Engineer: The target is methylmalonyl-CoA mutase from Chloroflexota, possibly just one domain of it: MRISKNMDKSLRVLIAKLGLDGHDRGALFLKRALTEHGFDVEYTGIRQTPISIAAQAKEFRADVVGISILSGAHMELIPRMIEQMEAVGMGEIPIIIGGIIPEIDRIELLEMGVVGIFGPGSKTNDIVTKLLEIKSLVNKKR

The starting design is a 64-residue minibinder: MTDYEIFMKLVEFYDAKTLLKMYENHARQNPDLTPDETARDVANFFGESYPEKMEKFLKAIGLL

Computed backbone of the complex, before any changes:
């Protein structure tokens, strides 16, 4: 049954560290926590470029890309990331961002189509809630 | 020119405050790196992220 198959599919989540930050304890913790909540999670490793993340998202067939970015380079790298996702045919895949993002930049990123932004005080459950919303929307597109 | 001096020219060429922020963060996280090593890492990341922009810059300063 097509509806039953769609409801049983795990949402495929790519977690990516965009930029030169070499610290991934948070990303590894998030991968474990989201996997425990039933998501199909892959992690890129540290120090990824927009080009490399888009390639990995395509190869993994990601349903959503979660970007961790702490370098302050988000207003340069996220638009490039969106561009590279479009270049590999993944332009409709939602992007969520975790990191230190000033309020004025949050507004601009949301206007570019980012679907969620999570600061340092965000809890894992907030991210899970967003992912379940995305999963529901993916399941309703038939 | 040192790698740091080339990097600062790259920042100037694109008015790239973001690259300067990346340099500062990278230096802070890696205090054992020299300014040249830090600049090289950031410039290499930029070149991998924006190969056409790096090529244009290198041509403009006579290094390509």
């Amino acid at each position: 049954m097509r509806i039953s198959k769609n409801m049983d599919k795990s949402l495929r989540v790519l977690i990516a560290k965009l930029g030169l930050d070499g610290h991934d304890r948070g990303a590894l913790f998030l991968k474990r926590a989201l996997t425990e909540h039933g998501f199909d999670v892959e992690y890129t490793g540290i120090r990824q470029t927009p080009i490399s993340i888009a390639a990995q998202a395509k190869e993994f067939r990601a349903d959503v890309v979660g970007i961790s970015i702490l370098s302050g380079a988000h207003m340069e790298l996220i638009p490039r990331m969106i561009e590279q996702m479009e270049a590999v045919g993944m332009g409709e895949i939602p992007i969520i961002i975790g990191g230190i993002i000033p309020e004025i930049d949050r507004i601009e990123l949301l206007e570019m189509g980012v679907v969620g932004i999570f600061g340092p005080g965000s809890k894992t459950n907030d991210i899970v809630t967003k992912l379940l919303e995305i999963k529901s929307l993916v399941n309703k597109k038939r | 020119m040192t790698d740091y001096e080339i990097f600062m020219k790259l920042v100037e060429f694109y008015d790239a405050k973001t690259l300067l922020k990346m340099y500062e963060n990278h230096a802070r996280q890696n205090p054992d790196l020299t300014p040249d090593e830090t600049a090289r890492d950031v410039a290499n990341f930029f070149g991998e992220s924006y190969p056409e922009k790096m090529e244009k810059f290198l041509k403009a300063i006579g290094l390509l």

What is the site like?

Analyst: Target loops carrying Leu20, Gln48 and Ala73 lie beside helical Pro50, Ile51, Glu76, Leu77 and Arg80, mixing nonpolar surface with charges. The binder meets them mainly through helices 2 and 3 and the following loop. All structures and binding effects here are a prediction model's presumably reasonable guesses, not measurements.

Engineer: What does phenylalanine in place of the binder's Thr18, in helix 2, do?

Analyst: The variant is far superior by the score and becomes the parent. Both side chains rest against the target's Ala73 and Glu76, but the ring probably buries more nonpolar surface. Elsewhere, binder His26 reaches target Leu20, while binder Phe45 leaves target Gln48.

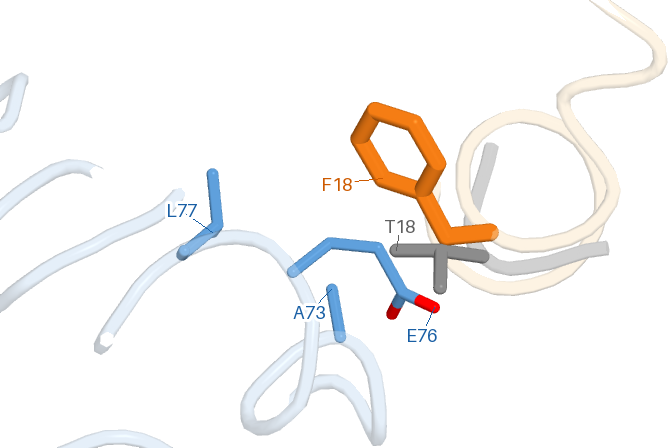
Phenylalanine (orange) in place of Thr18 (gray), with the target's Ala73, Glu76 and Leu77 (blue). Here and below, any dashes link polar atoms that lie close in one sampled model; the discussion ignores those that don't recur across predictions.

Engineer: And tryptophan in place of Tyr50, in the binder's loop?

Analyst: By the model, it is much less likely to bind. Tyrosine hydrogen-bonds to the target's Glu76 backbone and lies against its Arg80. Tryptophan may be too bulky here, but the variant has no reliable placement to confirm that.

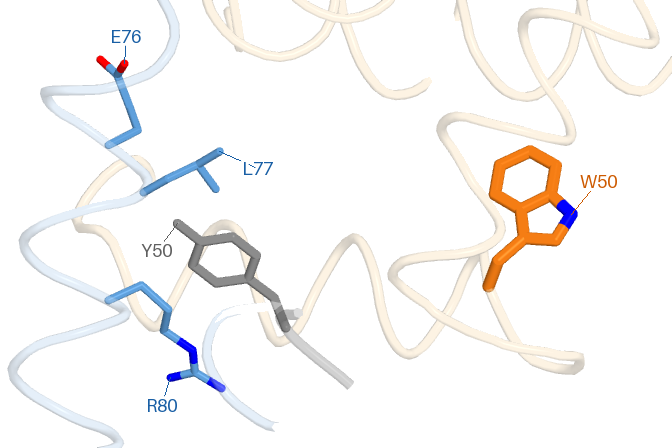
Tryptophan in place of Tyr50, laid onto the parent's pose, with target Glu76, Leu77 and Arg80.

Engineer: What about histidine in place of the binder's Phe18?

Analyst: That is inferior by the score. Histidine still touches the target's Ala73 and Glu76, so its smaller, more polar ring presumably covers them less favorably.

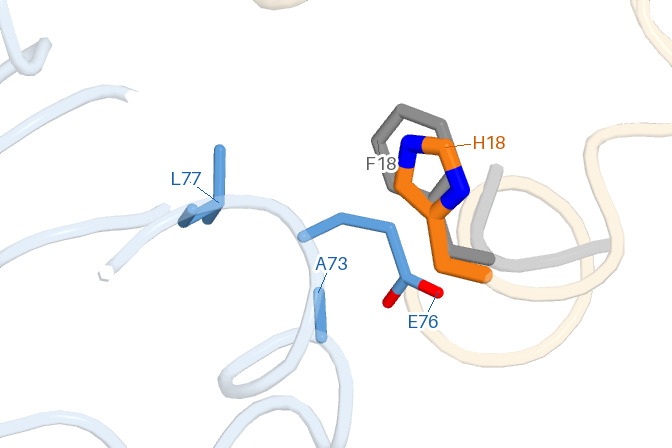
Histidine in place of Phe18, beside target Ala73, Glu76 and Leu77.

Engineer: How does tryptophan in place of Phe45, in binder helix 3, fare?

Analyst: It is far inferior by the score. It keeps phenylalanine's contacts with the target's Gly19, Leu20, Thr49 and Leu77, adding Pro50 and a hydrogen bond to the Gln48 backbone. However, the binder's Ser49 loses target Pro50, and its Tyr50 loses the bond to target Glu76. The larger ring may gain contacts by displacing its neighbors.

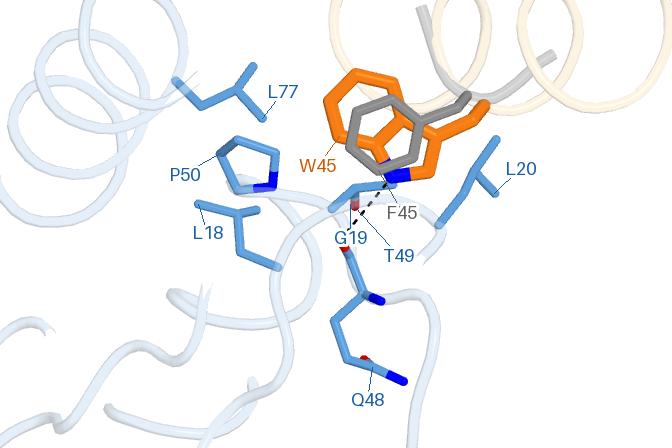
Tryptophan in place of Phe45, among target Gly19, Leu20, Gln48, Thr49, Pro50 and Leu77.

Engineer: And phenylalanine in place of Ser49, in the same helix?

Analyst: Binding is much less likely, by the model. Serine touches target Pro50, and its backbone hydrogen-bonds to target Arg80. Phenylalanine touches both, plus target Leu77, but that bond disappears and binder Pro51 separates from target Ile51. This suggests too little room for a ring.

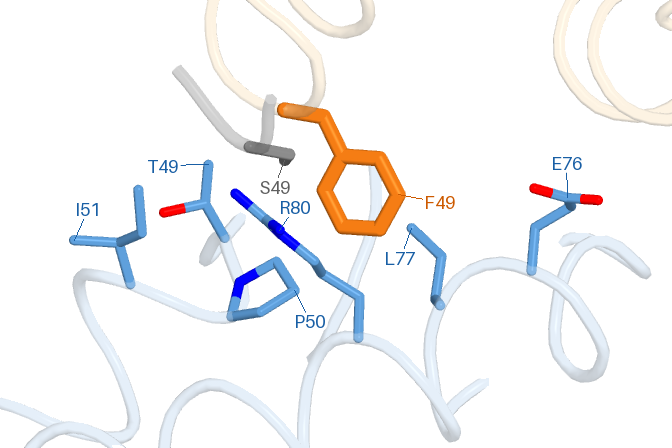
Phenylalanine in place of Ser49, near target Pro50, Ile51, Leu77 and Arg80.

Engineer: What happens with tyrosine in place of the binder's Phe18?

Analyst: By the score, it is inferior to the parent. Both rings meet the target's Ala73 and Glu76, so the contacts don't explain it. Partly burying a hydroxyl could carry a cost.

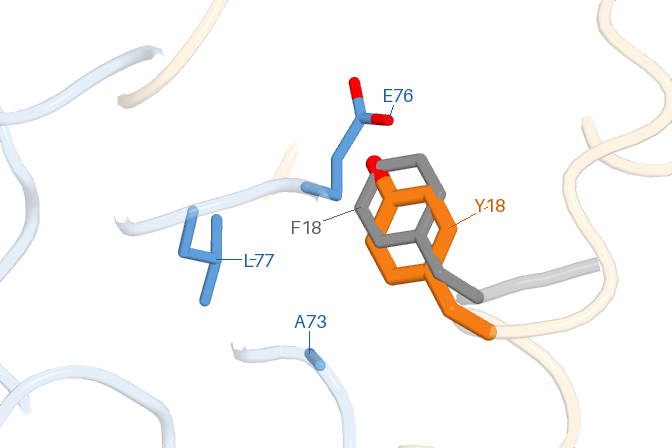
Tyrosine in place of Phe18, with target Ala73, Glu76 and Leu77.

Engineer: Tryptophan in place of the binder's Ser49?

Analyst: This variant is far inferior by the score. Serine fits against the target's Pro50 and Arg80, whereas tryptophan leaves the binder's position uncertain. As with phenylalanine here, crowding is a plausible cause.

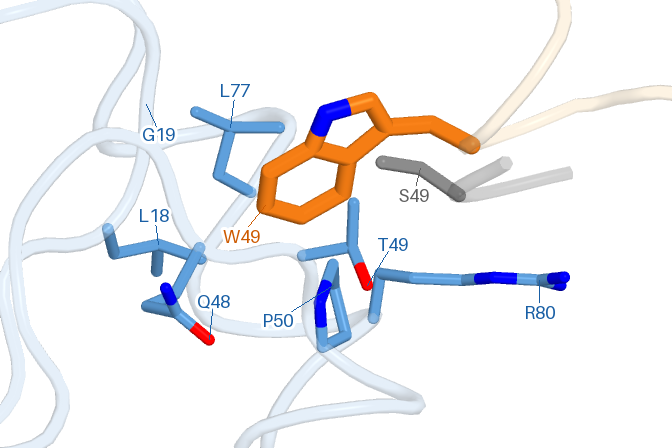
Tryptophan in place of Ser49, near target Thr49, Pro50, Leu77 and Arg80.

Engineer: How about lysine in place of the binder's Phe18?

Analyst: The model makes it much less likely to bind. The ring that covers the target's Ala73 and Glu76 is gone, and no dependable arrangement emerges. A positive charge near glutamate apparently cannot replace that packing.

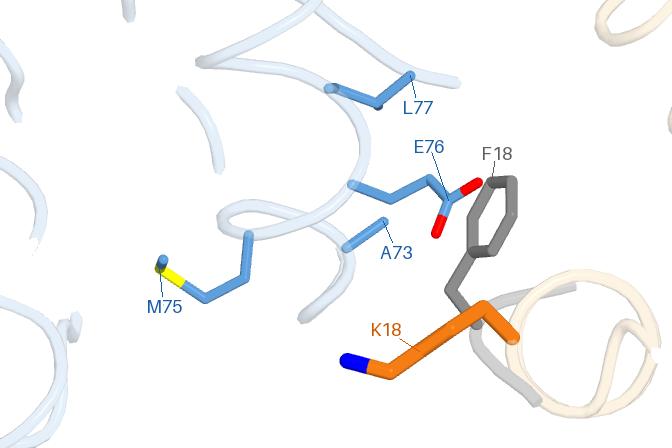
Lysine in place of Phe18, with target Ala73, Met75, Glu76 and Leu77.

Engineer: What does valine in place of the binder's Tyr50 do?

Analyst: It comes out far inferior by the score. Valine hardly reaches tyrosine's partners, target Glu76 and Arg80, and binder Pro51 loses target Ile51. It seems too short, and a new salt bridge from binder Lys53 to target Glu76 does not compensate.

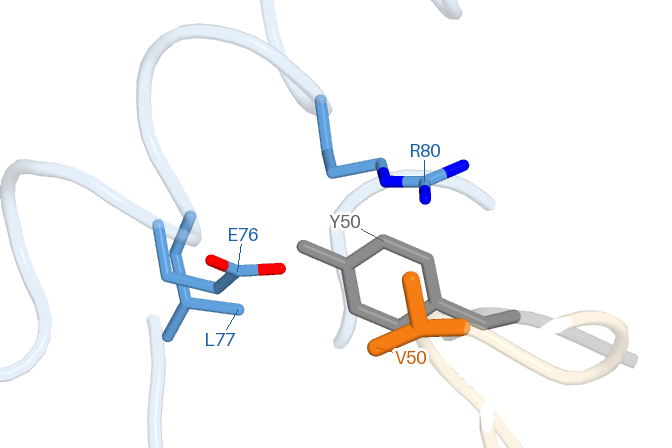
Valine in place of Tyr50, with target Glu76, Leu77 and Arg80.

Engineer: And leucine in place of Pro51, in binder helix 4?

Analyst: That is much less likely to bind, by the model. Proline sits against the target's Ile51, while the leucine variant cannot be placed with confidence. Proline's rigidity may help shape the start of this helix.

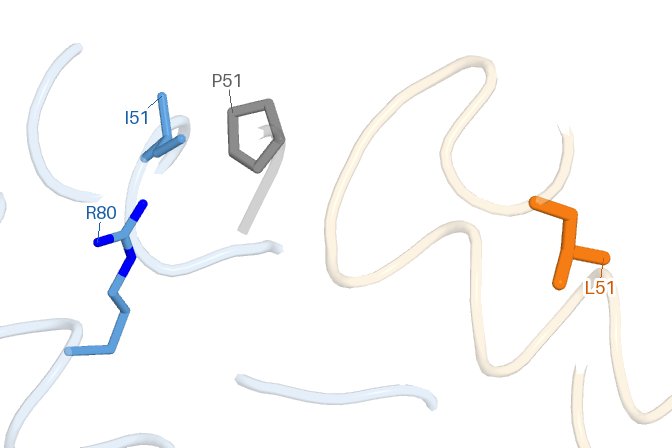
Leucine in place of Pro51, laid onto the parent's pose, with target Ile51 and Arg80.

Engineer: What about arginine in place of the binder's Phe18?

Analyst: By the score, it is far inferior. No trustworthy geometry replaces phenylalanine's fit against target Ala73 and Glu76. As with lysine, a flexible, charged side chain seems poorly suited to this patch.

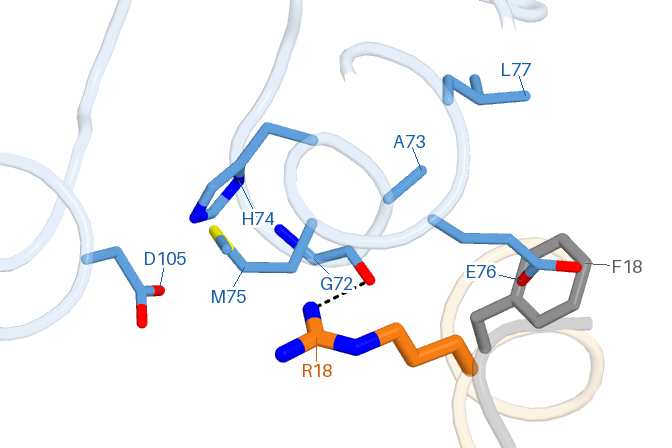
Arginine in place of Phe18, near target Gly72, Ala73, Glu76 and Asp105.

Engineer: Lysine in place of the binder's Tyr50?

Analyst: Binding becomes far less likely, by the model. Lysine forms a salt bridge with target Glu76, but gives up tyrosine's bond to that residue's backbone and its contact with target Arg80. Binder Pro51 also loses target Ile51. The charge pair is probably worth less than the ring's packing.

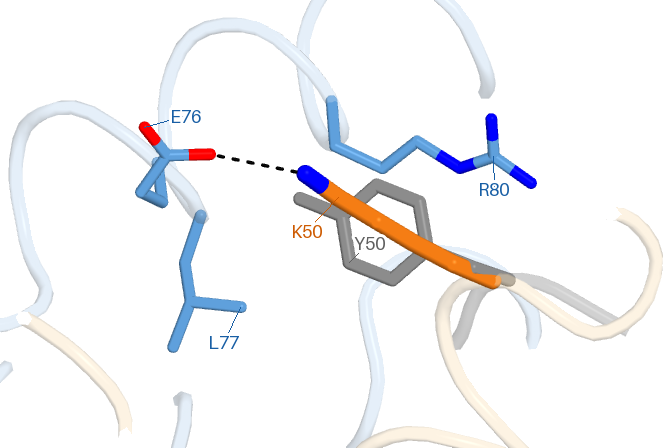
Lysine in place of Tyr50, beside target Glu76, Leu77 and Arg80.

Engineer: How does tryptophan in place of Met22, in binder helix 2, fare?

Analyst: The substitution is far inferior by the score. Methionine nestles among the target's Leu20, Ala73 and Leu77. Tryptophan loses Leu20, and binder Phe18 comes off target Ala73, suggesting that a broad, rigid ring cannot follow the same contour.

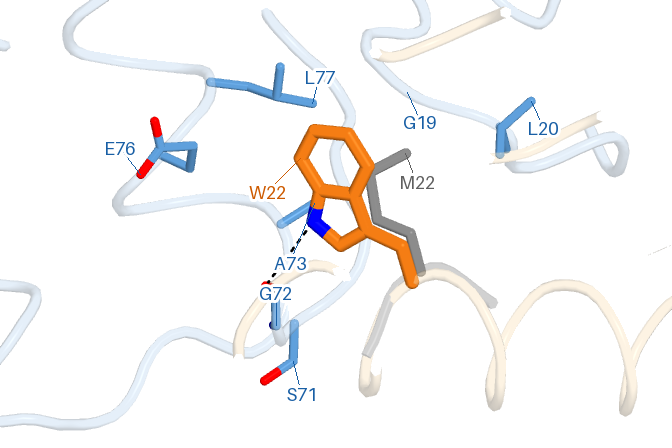
Tryptophan in place of Met22, among target Leu20, Ala73 and Leu77.

Engineer: And phenylalanine in place of the binder's Tyr50?

Analyst: It is superior by the score and becomes the parent, retaining Phe18. The hydrogen bond to the target's Glu76 backbone goes, but the ring keeps target Arg80 and gains Leu77. The binder's Lys21, Asn25 and Phe45 also pick up target Gly72, Leu70 and Gln48, respectively. Removing the hydroxyl may let the ring settle onto more nonpolar surface.

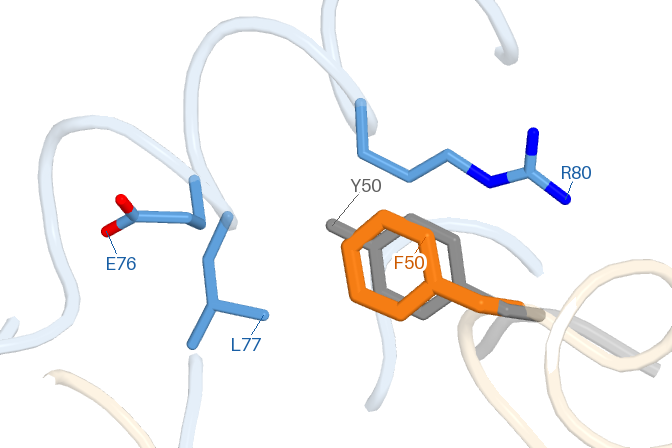
Phenylalanine in place of Tyr50, with target Glu76, Leu77 and Arg80.

Engineer: On this parent, what does lysine in place of Phe18 do?

Analyst: It is again much less likely to bind, by the model. Lysine touches target Glu76 and hydrogen-bonds to the target's Gly72 backbone, but loses the ring's contact with Ala73. Nonpolar coverage appears to matter more than the added bond.

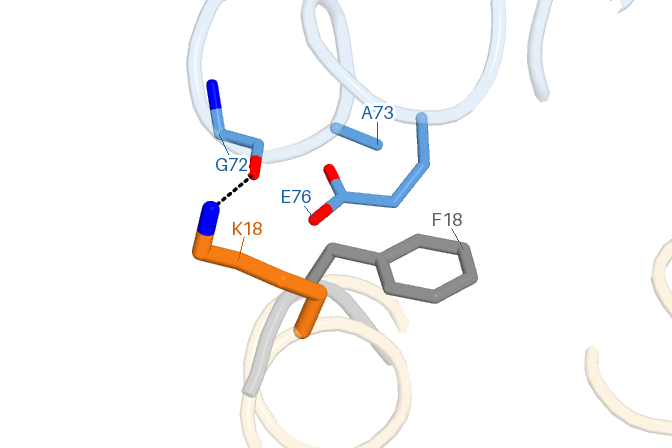
Lysine in place of Phe18, beside target Gly72, Ala73 and Glu76.

Engineer: What about threonine in place of the binder's Met22?

Analyst: That variant is inferior by the score. In this parent, methionine spans the target's Leu20 and Ala73. Threonine reaches only Leu20, presumably because it is shorter, and binder Phe45 loses target Gln48.

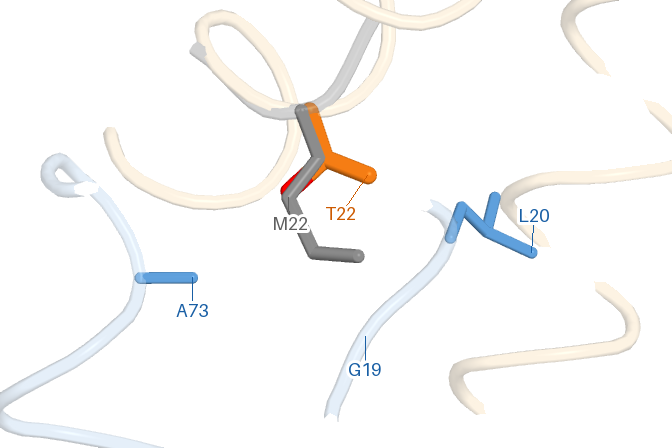
Threonine in place of Met22, with target Gly19, Leu20 and Ala73.

Engineer: Which design is best overall?

Analyst: The one with phenylalanine in place of both Thr18 and Tyr50, far superior to the start by the score and with a confidently predicted interface: MTDYEIFMKLVEFYDAKFLLKMYENHARQNPDLTPDETARDVANFFGESFPEKMEKFLKAIGLL

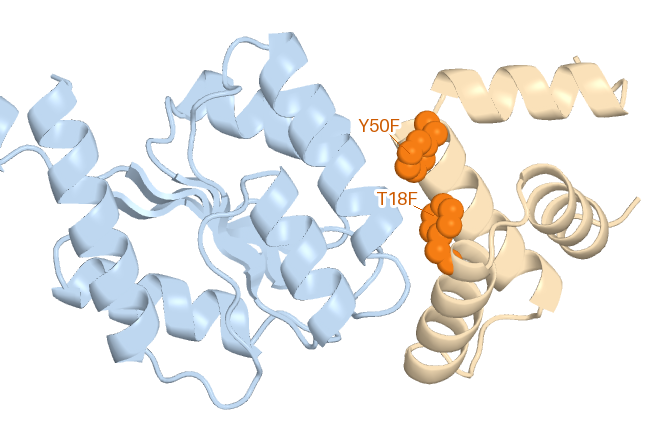
The final complex, with the target pale blue, the binder pale orange and its substituted side chains, Phe18 and Phe50, as orange spheres.

Engineer: So what does this target want from a binder?

Analyst: The predictions favor nonpolar side chains of closely matched size: binder Phe18 over target Ala73 and Glu76, Met22 across target Leu20 and Ala73, Phe45 between target Leu20 and Leu77, and Phe50 against target Leu77 and Arg80. They also favor keeping the binder's small Ser49 beside target Pro50 and its rigid Pro51 on target Ile51. Binder Gln29 hydrogen-bonds to target Asp21, Gly22 and His23, and binder Glu52 pairs with target Arg80, though no variant tests either.

On the binder, the predictions disfavor polar or charged side chains at 18, valine or lysine at 50, threonine at 22, rings at 49, leucine at 51, and tryptophan at 22, 45 or 50. An added hydrogen bond or salt bridge is not expected to make up for disturbed packing.